# Designing a minibinder for a patch that mixes leucines, aromatics and charge

The difficulty with this site is that it asks for several kinds of chemistry at once. Leucines and a valine offer a greasy surface, tyrosines and a phenylalanine add broad aromatic faces, and acidic and basic side chains sit close by. A binder has to bury the greasy parts without stranding a charge or crowding the rings. The target is a sugar-binding domain-containing protein from Enterococcaceae, and the binder is a 71-residue minibinder with three helices. Both the structures and the verdicts on binding here were computed; nothing was measured in a lab.

Target sequence: MKISEDRRKMLKIVTMYYEQGLTQAIIARKMGISRPVISKILQQAKESGIVSISIKDESAYAVELGLRIETKYQLDDVIVIPTNEQKQPQTIKREVSQIAAFYLKERLEIGMNIGLSWGTTLADMIDEMPYCSFPTINVSPLVGGISSEHLYFDTNHLVFRLAEKLNSRCQYFYAPALAESIELADVLNKTNLVGNALEQAKKVDFAIIGVGNPNESSTWKQLGYIEEKELQIIKETGVKGDAVASLFDKNGQTVNNEISKRMLGIKVEDLVNIPDLMIIGCGKEKAESIKPLLVGKCCTILVVDQTIAEALL

Starting binder sequence: SDKQEELNKQVIAILADSLEFQIEHFAKNQEDKKKLWKERAEFLRKAAAGYLVPQLEEVAGKIGEKVLNGN

A model of the two together, with the target as the first chain:
């Protein structure tokens, strides 16, 4: 019976997601079903009562860590996802992404302007967003596009996916996040296309960004955008992290080197003017790169795992 | 200059790639591809620097032919 098979398929998807901790992207590939369909099935399972989600409490330790970070850096909110020997890294990442999505969902307002950077944690968060309808919301990219080969975490695709889930408007960044030369970046910055995108990015009400640590792992090198010589420049010029269109130092200030001049998007110095900035991150190595942004006073909301939280203290 | 002409070609290529990327990955069906091509091509023509418009129109036309002919 098709109804019986549809129910069994839903239960399989729900089990993979809630019990096994698989991402919607992985489930889609395993099941041969599109990601949007997986997302809708999971939402239907919650709405129908087949799945009941309750947040009993966070670990008292994780809550205490969050409060200490909140006080130390004067943040509006800090959410710490507890870690233990039983949680796999992918489960922790999904939980960070899920809490970040819930936080955003509860703060959606008519006419809100939302800004996004790029990255897999941000992509996972968008996968966790429920479908809803806010036609007056606008979603804007904070940085240029990454690659059609990496659609899952590409800036413009993330903007498109969030706008689809919110039934909202969106804008796109018609330039790469990292230009092939300084001269190309300069020309692109003078176009109305890039100028309009930057103007919109600076006016967002709520931004969600990830942070990279190029000293521990360089996504730019892994994607082939920079070579080993350029990575050495990053290490030698005092870079502690990357976020939006900035390579920044220990004080959260943009380092003016040959690579940073090729980046297209808003700078970390622009982030202080955004009313609500959520930084999301997973993995201990991110703490070195998140801390300078907390010192720089641009972050209002932090959603991280326990290993990052412990390193920030 | 020859340097400026090369940079203009790179900008046009980036805009063309962006248009093709959006058509390929954001469109739901063939009708939606045609609508998206029209809207995005017109937006790019209006937003580009005035001297880039003729070159962009040529490239957008080639992309439009690919979309309309099912290539």

On the target, the helical part of the site includes Asn156, His157, Phe160, Glu183, Leu184, Val187, Leu188, Asn192 and Leu193. The loops contribute Leu151, Asp154, Arg169, Cys170, Gln171, Tyr172, Tyr174, Pro176 and Thr191, among others. The starting binder could not be placed on this surface with confidence.

## The middle of binder helix 1

The first variant carried Leu7→Phe/Ile14→Val/Leu15→Thr/Gln22→Leu, all on helix 1. Predicted binding was reduced relative to the start, which remained the running best. Neither design had a reliable pose, so there were no contacts to compare, and the structures do not explain the drop.

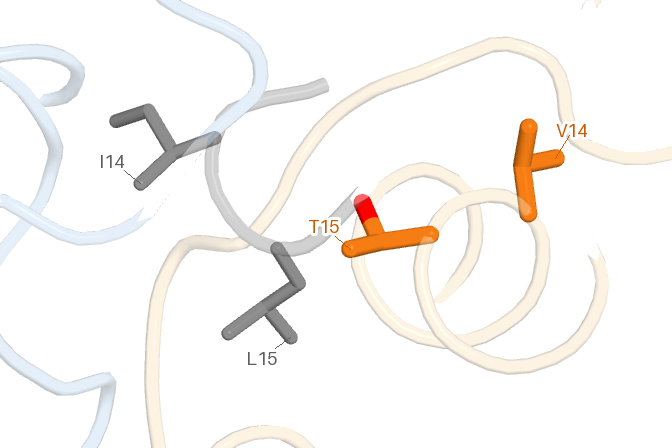
Close-up of Ile14→Val and Leu15→Thr, old side chains gray and new ones orange, with no target residue (blue) close enough to be drawn. Here and below, any dashes link polar atoms that lie close in one sampled model; the text goes by what most predictions agree on, which may be fewer bonds.

Next came Glu5→Lys/Leu15→Tyr/Gln22→Trp on helix 1 and Val67→Ile on helix 3. This variant was predicted to strengthen binding by a large margin, and all four replacements were carried forward. A confident pose now existed: binder Tyr15 lay against target Leu193, and binder Trp22 against target Tyr172. Lys5 and Ile67 had no steady contact with the target. The two new aromatic side chains probably suited this greasy, ring-rich surface, but the four replacements were never separated.

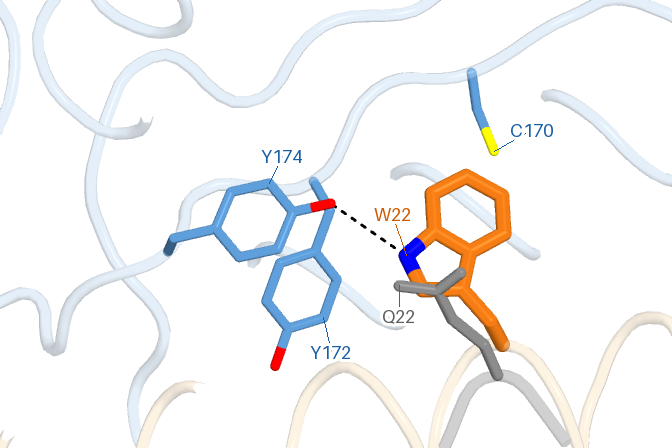
Close-up of Gln22→Trp, with target residues Cys170, Tyr172 and Tyr174.

From that running best, a variant with Ile14→Val/Ser18→Tyr was tried. It was predicted to weaken binding greatly, so Ile14 and Ser18 stayed. Ile14 had been nestled among target Tyr174, Pro176 and Leu188, while the small Ser18 sat against Tyr172 and Tyr174. The variant had no dependable pose. A likely reason is that a bulky tyrosine did not fit where a serine had, although the slightly smaller valine may have contributed.

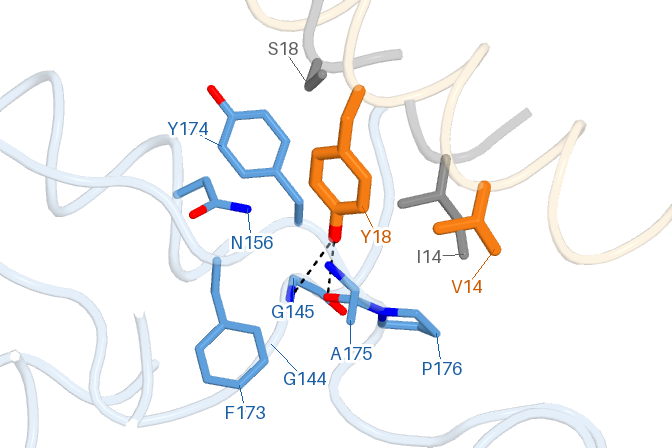
Close-up of Ser18→Tyr and Ile14→Val, with target residues including Tyr174, Ala175 and Pro176.

## The start of binder helix 1

Lys3→Ile was made alone, near the beginning of the helix. Predicted binding was strongly reduced, and Lys3 was kept. In the running best, this lysine formed a salt bridge with target Glu183. Isoleucine has no charge to offer that glutamate, which plausibly accounts for the loss of a confident pose.

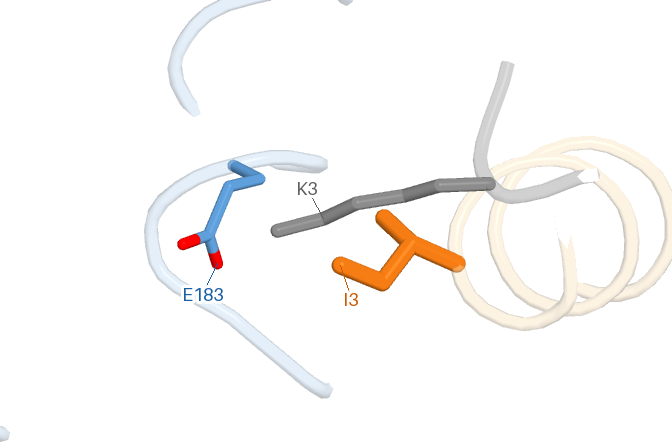
Close-up of Lys3→Ile, with target residue Glu183.

The following variant paired Lys3→Leu with Leu7→Glu. It too was predicted to bind far more weakly than the running best, which did not change. Besides removing the charge of Lys3, it altered Leu7, which had rested on target Glu183 and Leu184. Putting a glutamate there places negative charge near negative charge, a probable penalty, but the pair cannot be untangled.

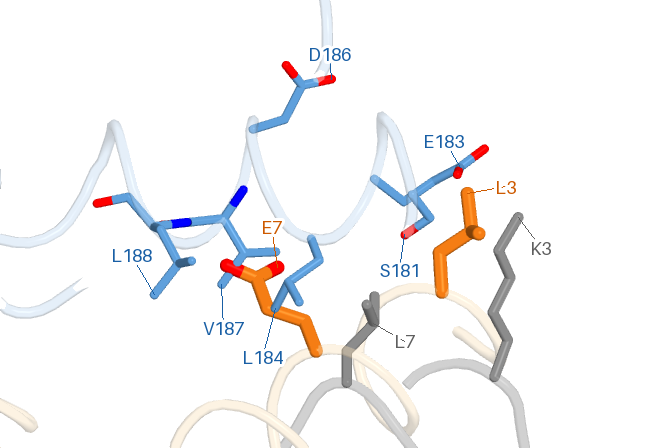
Close-up of Leu7→Glu and Lys3→Leu, with target residues including Glu183, Leu184 and Leu188.

## The aromatic face of helix 1 and its helix 2 neighbors

A broader variant combined Leu7→Glu/Tyr15→Ala/Phe21→Met on helix 1 with Phe43→His on helix 2. Predicted binding fell sharply, and none of the four was kept. Before the change, Phe21 had touched target Asn156, His157, Phe160 and Tyr172, while Tyr15 and Phe43 had both met Leu193. No reliable pose remained. Loss of greasy and aromatic surface at several points is a reasonable explanation, with no way to say which replacement mattered most.

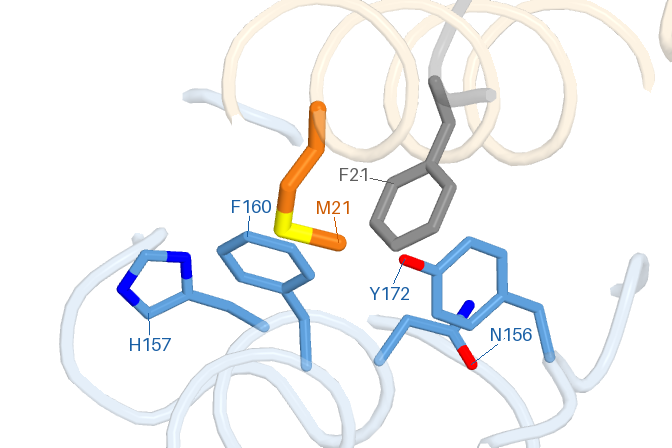
Close-up of Phe21→Met, with target residues Asn156, His157, Phe160 and Tyr172.

Another variant held Asp17→Val/Phe21→Trp/Phe26→Trp on helix 1 and Phe43→Val on helix 2. It was predicted to weaken binding by a wide margin, so the running best stood. Asp17 had made only marginal contact with target Tyr172, whereas Phe26 had lain against Phe160. Both tryptophans kept the aromatic character but added bulk, so crowding may be to blame; again, the changes came as a group.

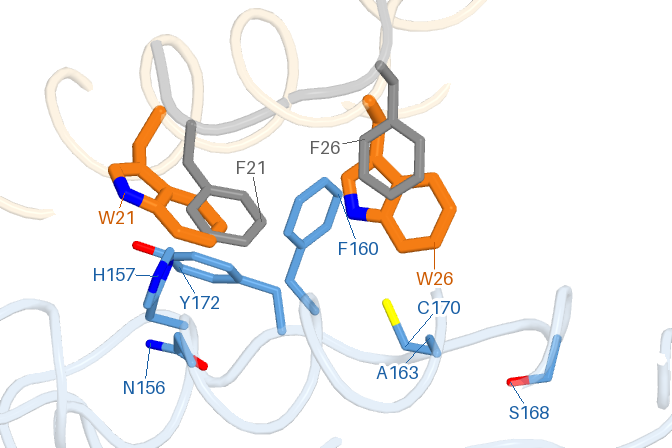
Close-up of Phe21→Trp and Phe26→Trp, with target residues including His157, Phe160 and Tyr172.

Trp22→Gln/His25→Asn was then tested, returning position 22 to its original residue. Predicted binding was improved, and this pair joined the running best. Trp22 had covered target Tyr172, and His25 had hydrogen-bonded to His157 and touched Phe160. Afterward, Gln22 hydrogen-bonded to Tyr174 and Asn25 sat against Leu151. Binder Ile14 also gained Leu184, Phe21 gained Asp154, and Phe26 gained Tyr172. Perhaps the smaller polar side chains let their neighbors settle closer, though the two replacements share any credit.

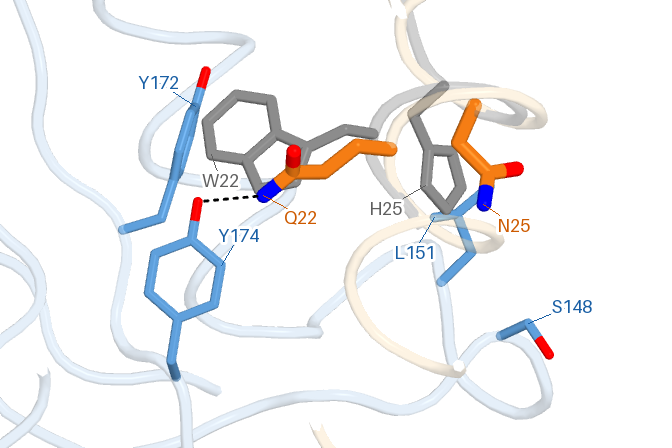
Close-up of Trp22→Gln and His25→Asn, with target residues Ser148, Leu151, Tyr172 and Tyr174.

On this updated design, a variant brought together Leu7→Asn/Ile14→Ala/Phe26→Ala on helix 1 and Leu44→Phe on helix 2. It was predicted to bind much less well, and all four were dropped. Leu7 had been touching target Glu183, Leu184 and Val187; Ile14 had met Pro176, Leu184 and Leu188; Phe26 had covered His157, Phe160 and Tyr172; and Leu44 had reached Tyr174. Three of the replacements cut away greasy surface, which likely hurt, but their separate effects are unknown.

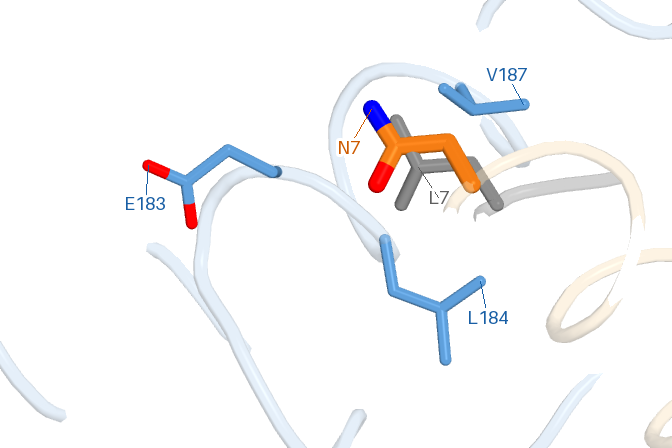
Close-up of Leu7→Asn, with target residues Glu183, Leu184 and Val187.

## Helix 3 and the loop before it

Gln55→Lys, near the start of helix 3, was a single replacement. Predicted binding was essentially unchanged, and the running best kept its glutamine. Neither side chain had a steady contact with the target, which fits the flat result.

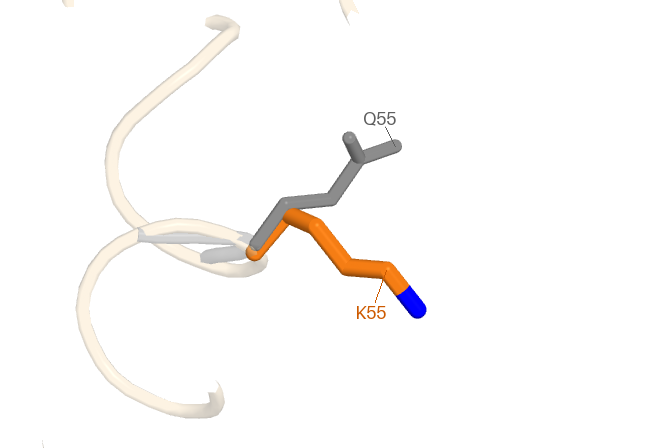
Close-up of Gln55→Lys, with no target residue close enough to be drawn.

Leu52→Pro changed the loop between helices 2 and 3. This single replacement was predicted to strengthen binding by a large margin, and Pro52 was carried forward. Neither residue touched the target, so the benefit must have been indirect. In the new pose, binder Glu57 gained target Thr191, and Ser18 and Phe21 gained Tyr172, while Phe43 lost Tyr174 and Leu193 and Leu44 lost Tyr174. Proline stiffens a backbone, and that may have helped helix 3 sit differently.

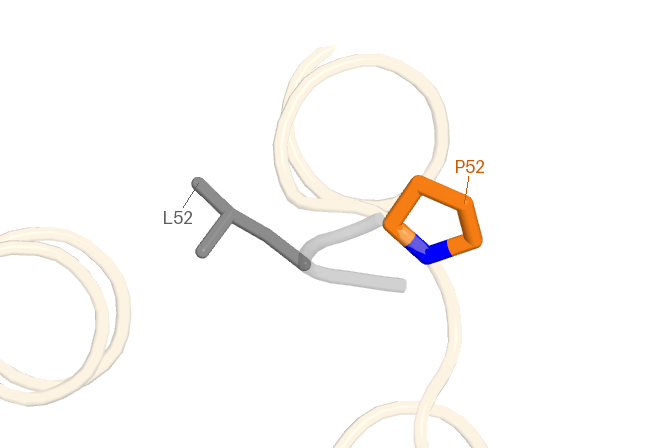
Close-up of Leu52→Pro, with no target residue close enough to be drawn.

Glu57→Gln followed, alone, on helix 3. Predicted binding was greatly reduced, and Glu57 remained. Its side chain had hydrogen-bonded to the backbone of target Asn192 and Leu193 while resting against Thr191. Gln57 had no steady contact, and the whole pose shifted: Ser18 and Phe21 lost Tyr172, and Leu68 lost Phe160, despite new contacts from Gln22, Phe26 and Arg40. Glutamine is close to glutamate in size but uncharged, so the negative charge appears to matter.

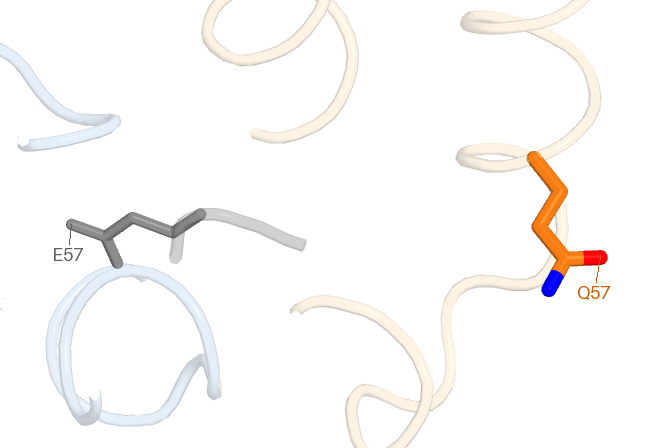
Close-up of Glu57→Gln, with no target residue close enough to be drawn.

The same position was also tried as Glu57→Arg. That single replacement was likewise predicted to weaken binding severely, and the running best was untouched. The contacts with Thr191, Asn192 and Leu193 were the ones at stake, and no trustworthy pose survived. Arginine reverses the charge and is larger, consistent with a need for a negative side chain here.

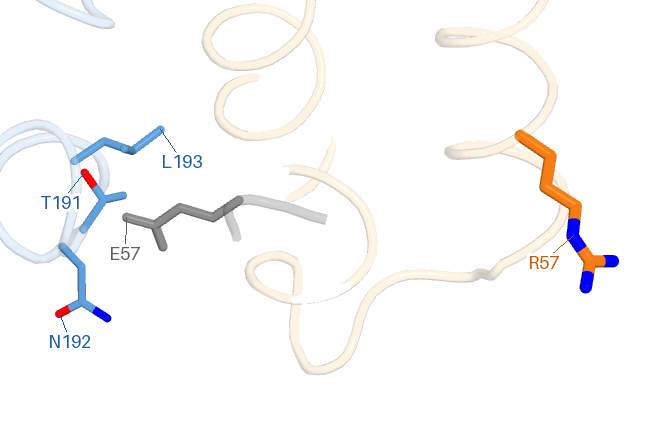
Close-up of Glu57→Arg, with target residues Thr191, Asn192 and Leu193.

## Both ends of the interface

Back on helix 1, a variant joined Lys3→Leu to Ile14→Arg. Predicted binding dropped heavily, and both original residues stayed. Lys3 had been lying against target Glu183, and Ile14 between Leu184 and Leu188. A charged arginine is a poor match for two leucines, and leucine gives Glu183 no opposite charge; either could have cost the pose.

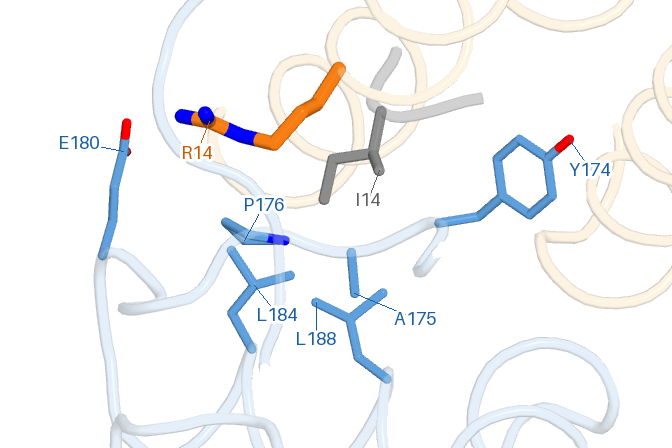
Close-up of Ile14→Arg, with target residues including Pro176, Leu184 and Leu188.

Leu68→Tyr, near the end of helix 3, was made by itself. It was predicted to weaken binding substantially, so Leu68 was retained. The leucine had touched target Phe160, Cys170, Gln171 and Tyr172; the tyrosine held on to only Cys170 and Gln171. Neighboring Asn69 also lost Arg169, while Gln22 gained Tyr174. The larger, more polar side chain probably fitted less well beside the two target rings.

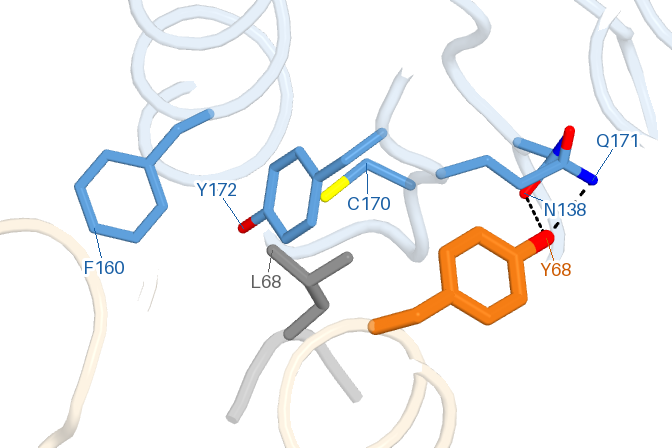
Close-up of Leu68→Tyr, with target residues including Phe160, Cys170, Gln171 and Tyr172.

One more variant spanned both ends, with Leu7→Phe/Gln10→Leu on helix 1 and Glu65→Asp/Leu68→Val on helix 3. Predicted binding was far below that of the running best, and all four were set aside. Gln10 had touched target Leu184, and Glu65 had formed a salt bridge with Arg169. With no confident pose, the cause stays open; changes in side-chain size at Leu7, Glu65 and Leu68 are possible contributors.

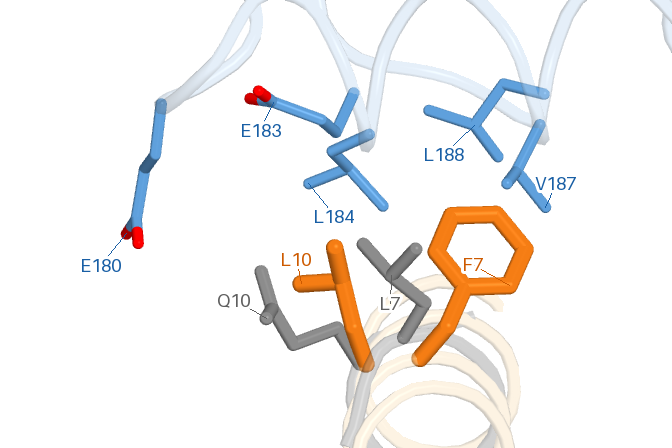
Close-up of Leu7→Phe and Gln10→Leu, with target residues including Glu183, Leu184 and Val187.

## The design that came out on top

The overall best was the Leu52→Pro variant, predicted to bind far better than the start. It differed from the start by Glu5→Lys/Leu15→Tyr/His25→Asn/Leu52→Pro/Val67→Ile.

Final binder sequence: SDKQKELNKQVIAIYADSLEFQIENFAKNQEDKKKLWKERAEFLRKAAAGYPVPQLEEVAGKIGEKILNGN

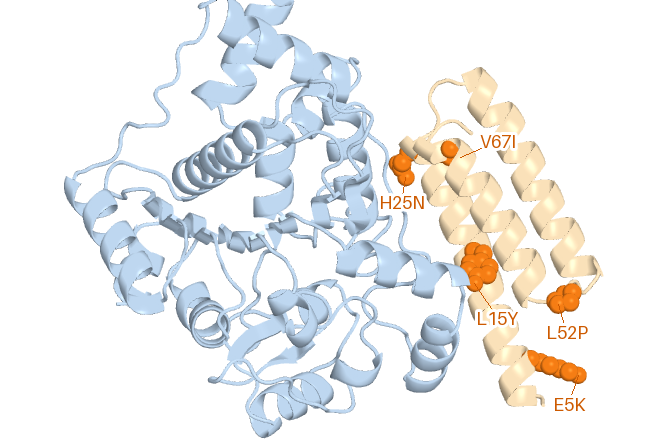
The whole final complex, target pale blue and binder pale orange, with the side chains that differ from the start shown as orange spheres.

## What this target wants from a binder

The predictions favor a helix 1 that presents a greasy and aromatic face. Leu7 and Ile14 cover the Leu184 region, Tyr15 meets Tyr174 and Leu193, and Phe21 and Phe26 lie against His157 and Tyr172. Every replacement tried at these positions after the first confident pose lost ground, but always in company, so the individual demands remain tentative. Small or modest polar residues look suitable at 18, 22 and 25, with the same caution.

The better-isolated lessons concern charge and fit. The predictions favor a positive Lys3 facing Glu183, a negative Glu57 at the backbone of Asn192 and Leu193, and a leucine rather than a tyrosine at 68. Glu65 paired with Arg169 also looks worth keeping, though it was never tested alone. Pro52 shows that a residue outside the interface can matter, while position 55 seems tolerant of a lysine. The things to avoid are an uncharged residue at 3, loss of the negative charge at 57 and, more tentatively, polar or charged residues at 7 and 14 or extra bulk at 18.